# Nanobody design against ribosomal protein bS6

The target was small ribosomal subunit protein bS6 from Endomicrobiia.

Target sequence: MNYESIFIISPEVPAEKIEELTTKAVKIIEDSKGTFKMSQQFGKKRFAYPINKLREGSYVYTEFSGNGETVNALESFFKFNDLIVRFLTVKIEKKKVVAKKTAKSEPQAAKTTNDKGEIK

Starting nanobody, numbered sequentially along the chain: QVQLVESGGGLVQAGGSLRLSCAASGITVSDLALAWYRQDPGKQRALVARIGLLGRTYYDDSVKGRFTISRDNAKNTVHLQMNSLKPEDTAVYYCNAIDMFEMGEYWGQGTQVTVSS

Backbone model:
Amino acid sequence: MNYESIFIISPEVPAEKIEELTTKAVKIIEDSKGTFKMSQQFGKKRFAYPINKLREGSYVYTEFSGNGETVNALESFFKFNDLIVRFLTVKIEKKKVVAKKTAKSEPQAAKTTNDKGEIK
Amino acid sequence: QVQLVESGGGLVQAGGSLRLSCAASGITVSDLALAWYRQDPGKQRALVARIGLLGRTYYDDSVKGRFTISRDNAKNTVHLQMNSLKPEDTAVYYCNAIDMFEMGEYWGQGTQVTVSS
């Protein structure tokens, strides 16, 4: 299955550390049976509303393929990293090829994962 | 206020073409991951086509080669060009947008496409 993910890094984090965090995310994807496709930094952007008293953050976008294990590993990395403010992963349903017996086909399931961020 | 308004649905003979449009207001389509879904009576919405934030496209196998999703940043719209239509394409088509930066999801109200034999 194909995924898009975006994660927000605290605004004080310097560029080389952002690159380090991105490299770690790529490694987690590949170590979890996924395939990294691309990433892009969108830079620092203001939030519509403050998050943890922050008014902005640095955005990183990535595309990858994998499965639920890949997504779980990546999102665990985001959840347990103090430098990550928020994240969202969007699933592209319906892979062809072999017999499709999976009933999970709705993108709203990926939308709810960022609500489990325990950061206060 | 974010709104998505679909247009371009209607009745067409098999083999014909339709172009669906989804006009966005209150948000810029260049910031969105955009998709078209369709819903058959009594079924859940199913993904038809998707265009990611950076322009990569994905198609359901049943429409690949016949349908094309595109984004028009100047008009703030997303389109679904539907060629070689089949009766099986008859459904309500929904525009979907995910704001990858504000992490919100939006849906249009749907547009009916009916393909006659």

All structures and binding effects here were computed rather than measured.

## The CDR2 and CDR3 loops

The first variant replaced R with K at position 50 and R with T at position 56 in CDR2, and F with H at position 101 in CDR3. Predicted affinity fell. Neither it nor the starting nanobody had a reliable pose, so contacts could not explain the difference.

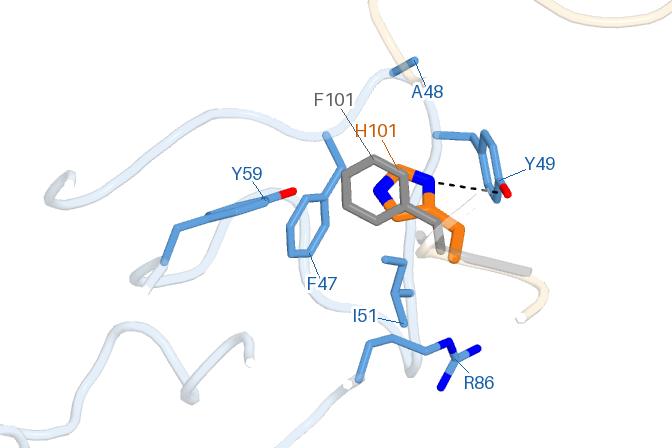
F to H at position 101 near target F47, Y59 and R86, with the overlaid old side chain gray, the new one orange and target residues blue. These views use one predicted model apiece and draw its polar contacts as dashes; the description keeps to bonds found in a majority of the models.

With G to D at position 52 and F to Y at position 101, the modelled interface deteriorated. Both replacements added polarity, but the binding position remained uncertain.

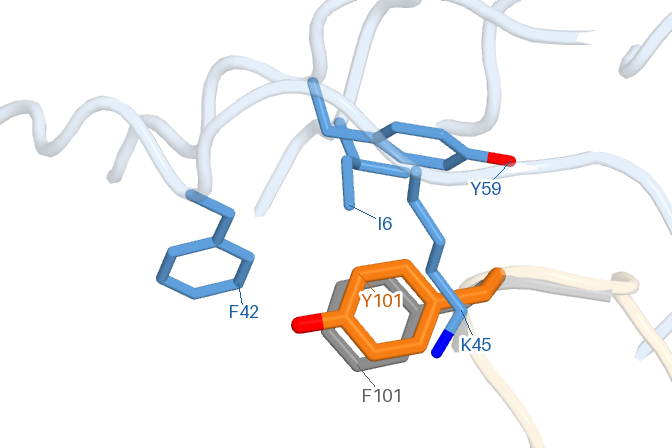
F to Y at position 101, overlaid near target I6, F42, K45 and Y59.

Next came R to A at position 50, Y to L at position 58 and M to F at position 103. Predicted affinity fell, again without a trustworthy pose to interpret.

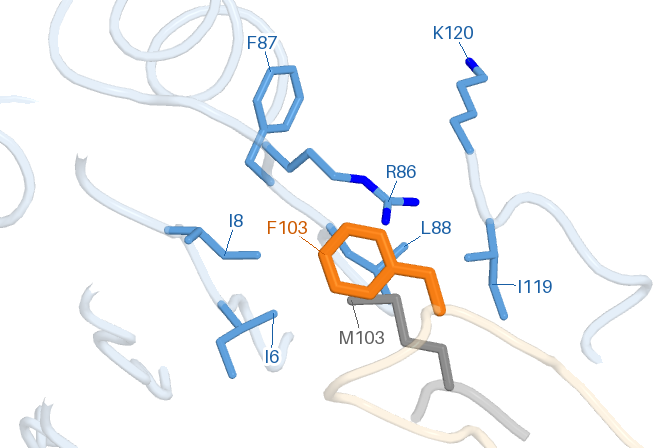
M to F at position 103, near target I8, R86, F87 and L88.

Combining L to M at position 54, Y to V at position 58 and F to Y at position 101 lowered predicted affinity. The placement was still unresolved, and the starting sequence remained the working design.

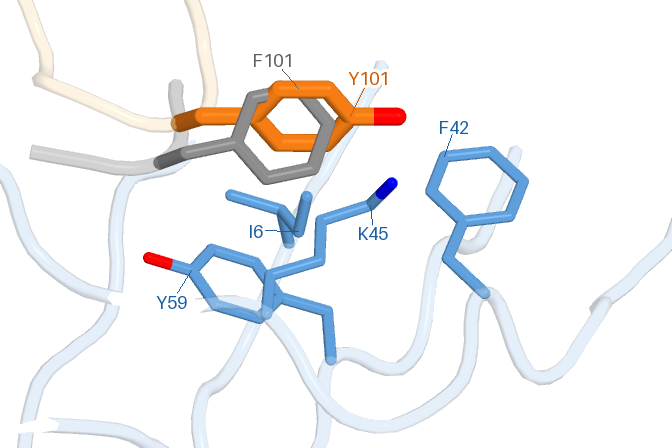
F to Y at position 101, near target I6, F42, K45 and Y59.

L to M at position 54 was then paired with G to E at position 104, and the modelled interface improved. A credible pose emerged, with the flexible, nonpolar M54 against the target's aromatic F42 and Y61, while the binder's E104 only grazed target K120. Methionine suited that surface, though it had also appeared in the previous variant and could not take sole credit. Both replacements entered the working design.

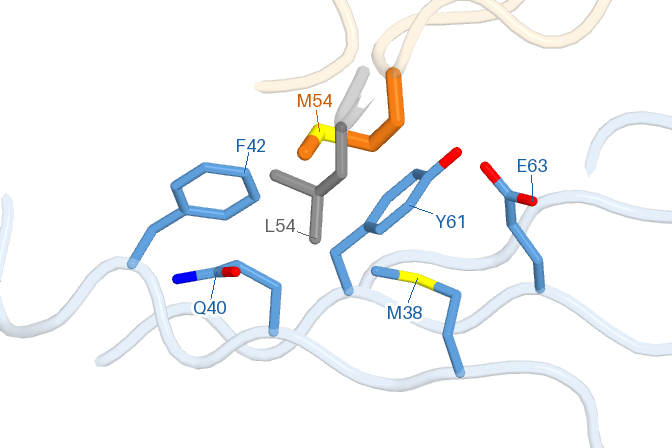
L to M at position 54, near target Q40, F42 and Y61.

## Aromatic and charged contacts

After Y to L at position 58 and E to K at position 105, predicted affinity fell sharply. The binder's Y58 had rested against target N2, I92 and K94, and its E105 had formed a salt bridge with target K111. Losing the ring or reversing the charge might explain why the pose became uncertain.

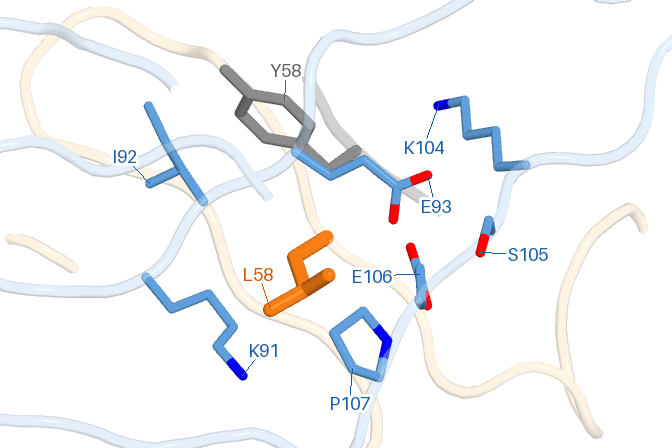
Y to L at position 58, near target K91, I92 and E93.

The modelled interface deteriorated greatly with T to I at position 57, E to F at position 102 and E to D at position 105. Binder T57 had no lasting contact, but E102 had hydrogen-bonded to the backbone of target A48, which a phenylalanine side chain cannot do. Aspartate also shortened the acid that had reached target K111. No dependable pose remained.

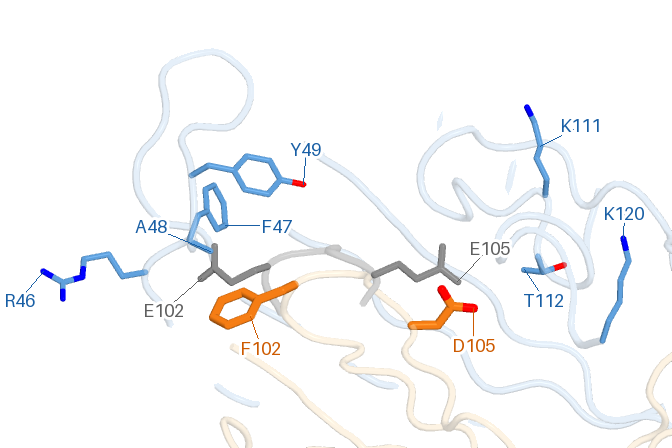
E to F at position 102 and E to D at position 105, near target A48 and K111.

M to W at position 100 and M to W at position 103 brought a steep fall in predicted affinity. Binder M100 had nestled against target E4, I6, Y61 and V90, and M103 against I8, R86, F87 and L88. Rigid tryptophans were perhaps too bulky for these strand surfaces, and the model no longer placed the nanobody reliably.

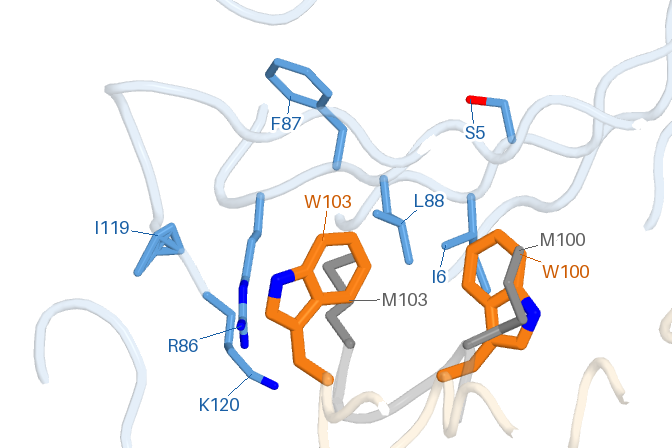
M to W at positions 100 and 103, overlaid near target I6, F87 and L88.

Predicted affinity fell with R to K at position 56, Y to W at position 58 and E to Y at position 105. Binder R56 had formed a salt bridge with target E63 while sitting near the like-charged K37. Lysine kept that charge, tryptophan enlarged the ring beside target I92, and tyrosine removed the acid facing K111. With the pose uncertain, their effects could not be separated.

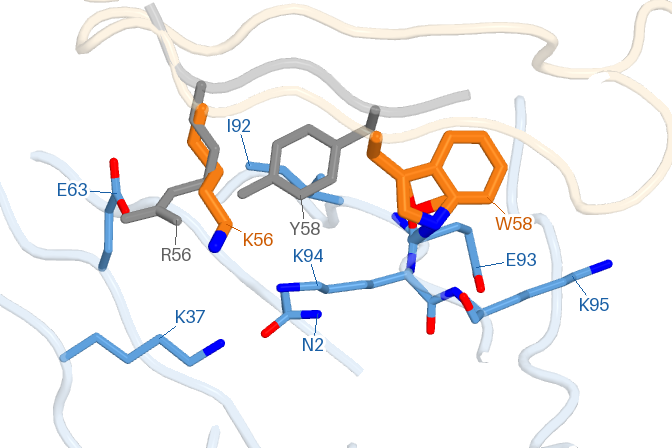
R to K at position 56 and Y to W at position 58, near target K37, E63 and I92.

R to K at position 56 returned with Y to F at position 58, and the modelled interface deteriorated. Even this conservative pair left no settled pose, suggesting that arginine's geometry at target E63, the tyrosine hydroxyl, or both mattered.

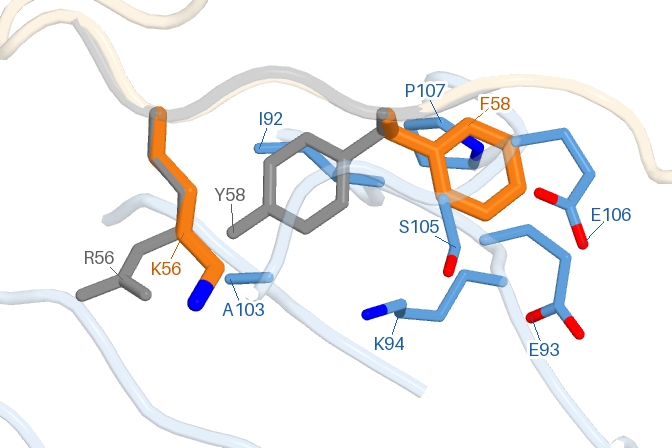
R to K at position 56 and Y to F at position 58, overlaid near target I92, E93 and K94.

## Around target E4, F42 and E63

T to S at position 28 and A to S at position 33, both in CDR1, accompanied R to T at position 56. Predicted affinity rose substantially. Binder S33 hydrogen-bonded to target E4, which alanine had only brushed, while position 28 still had no lasting contact. Binder T56 traded the salt bridge with target E63 for a hydrogen bond and removed the positive charge near K37.

Neutral hydrogen-bond donors plausibly suited these acids, although T56 had not helped enough in the first variant. The pose shifted, taking binder R50 off target I92, and all three replacements were carried forward.

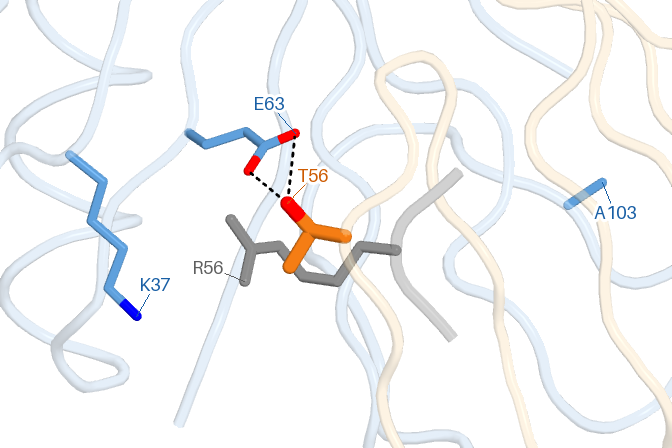
R to T at position 56, near target K37 and E63.

With M to P at position 54, F to V at position 101 and E to I at position 104, the modelled interface deteriorated severely. Binder F101 had lain against target I6, F42, K45 and Y59, with a backbone hydrogen bond to Y59. Valine offered less surface, and proline may have distorted CDR2 where M54 met target F42 and Y61. Binder E104 had no stable contact to lose. The resulting pose was unreliable.

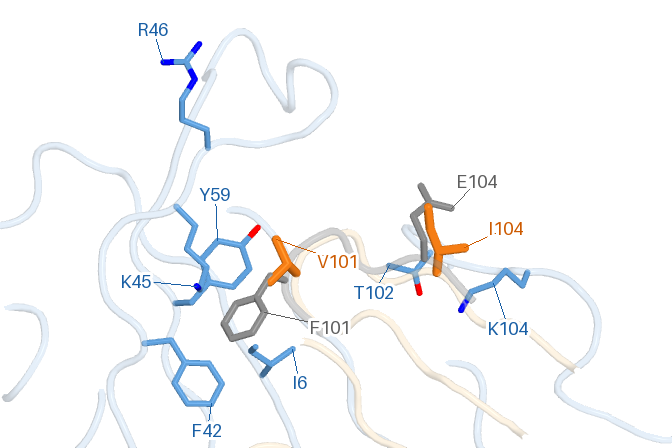
F to V at position 101 and E to I at position 104, near target I6, F42 and Y59.

G to L at position 52 and T to N at position 56 raised predicted affinity considerably. Where glycine had scarcely reached target E4, leucine pressed against E4, E63 and I92, apparently filling empty space. Binder N56 gave up the hydrogen bond to E63 and kept only a faint contact.

The pose moved, drawing the nanobody's framework against the target's lysine-rich loop. Binder R45 and L47 made backbone-to-backbone hydrogen bonds with target K96 and K94 respectively, and Y37 leaned on K96. Binder L47 left target I92, and R50 left V90. This became the working design.

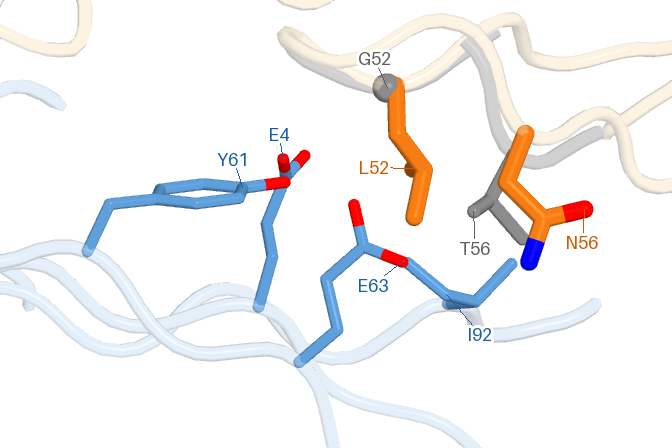
G to L at position 52 and T to N at position 56, near target E4, E63 and I92.

L to I at position 52 with L to K at position 53 produced a large fall in predicted affinity. Local contacts did not explain it: binder I52 kept leucine's partners, and K53 kept both the backbone hydrogen bond to target E4 and the packing on F42 and Y61. However, the pose shifted, losing both framework backbone pairings and binder M54's contact with target Q40. New hydrogen bonds from binder Y37, R50 and Y58 apparently did not compensate.

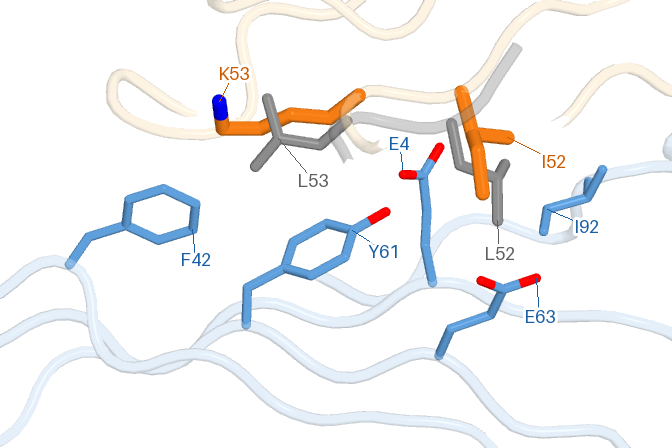
L to I at position 52 and L to K at position 53, near target E4, F42 and Y61.

## The strands and the lysine-rich loop

The modelled interface deteriorated with Y to D at position 58 and E to D at position 105. Binder Y58 had packed against target N2 and I92 and hydrogen-bonded to K37, whereas aspartate kept only a hydrogen bond to N2. Binder E105 had by now been pairing with target K96, and the shorter D105 lost that salt bridge. The pose moved, gaining contacts for binder L47 and R50 but detaching Y37 and R45 from K96.

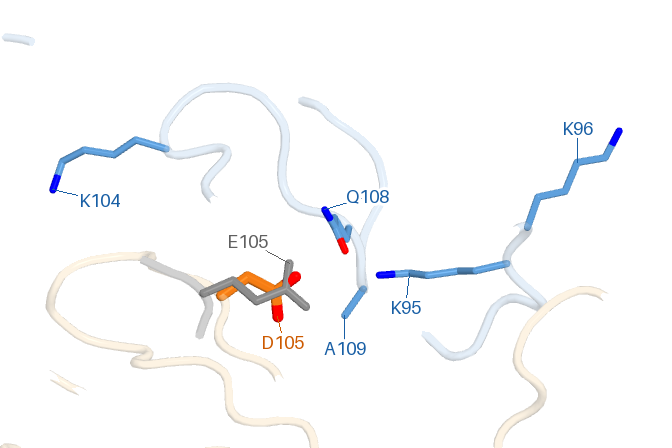
E to D at position 105, near target K95 and K96.

Predicted affinity fell steeply with L to K at position 53 and F to M at position 101. Binder K53 still met target F42 and Y61 but lost its backbone bond to E4, and M101 kept phenylalanine's contacts except with K45. Binder M100 gained target S5, while Y37, E105 and W107 all released K96. Both variants containing K53 fared much worse, suggesting that charge suited this aromatic patch poorly, though it was never tested alone.

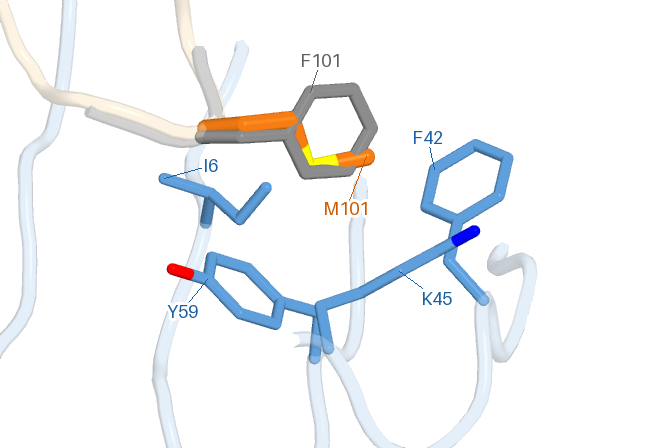
F to M at position 101, near target I6, F42, K45 and Y59.

L to G at position 52, together with I to L at position 98, made the modelled interface deteriorate markedly. Binder L98 still touched target V90, but glycine lost E63 and hardly reached E4 or I92. The pose shifted, bringing binder Y58 onto target E93 and breaking both framework backbone pairings. This supported the inference that leucine at position 52 helped hold the framework against the loop.

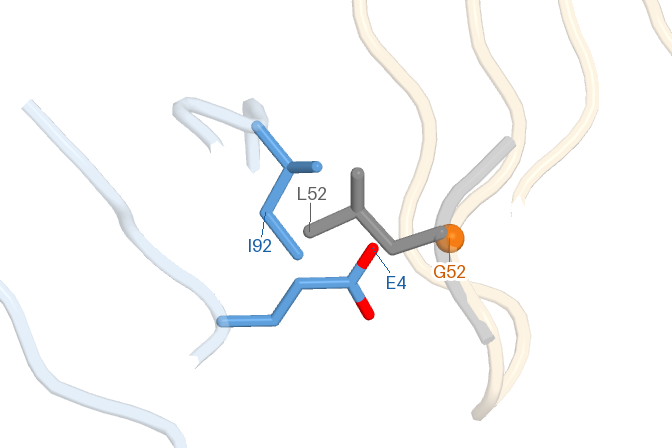
L to G at position 52, overlaid near target E4 and I92.

## What the predictions favor

The best design carried S28, S33, L52, M54, N56 and E104. Its pose was computed with confidence, and its predicted affinity was far above the start's.

Final sequence: QVQLVESGGGLVQAGGSLRLSCAASGISVSDLSLAWYRQDPGKQRALVARILLMGNTYYDDSVKGRFTISRDNAKNTVHLQMNSLKPEDTAVYYCNAIDMFEMEEYWGQGTQVTVSS

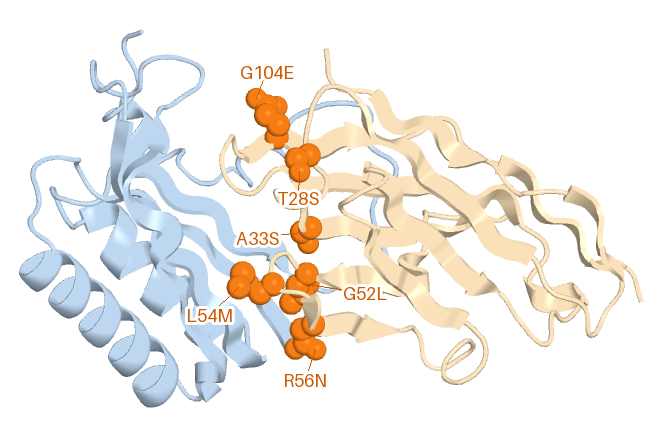
The final complex, with the target pale blue, the binder pale orange and side chains that differ from the start as orange spheres.

The predictions favored nonpolar coverage of the target's strands: binder L52 between E4, E63 and I92, L53 and M54 on F42 and Y61, M100 and F101 around I6, and M103 on I8, F87 and L88. Polar support came from binder S33 at target E4, Y58 at K37, E102 at the A48 backbone and E105 at K96, with a small neutral residue at position 56. Framework R45 and L47 paired backbones with target K96 and K94.

Replacements were always tested in groups, so individual preferences remained inferences. The predictions argued against glycine at binder position 52, lysine at 53, tryptophans at 100 and 103, replacing Y58 or F101, and shortening or reversing the acid at 105.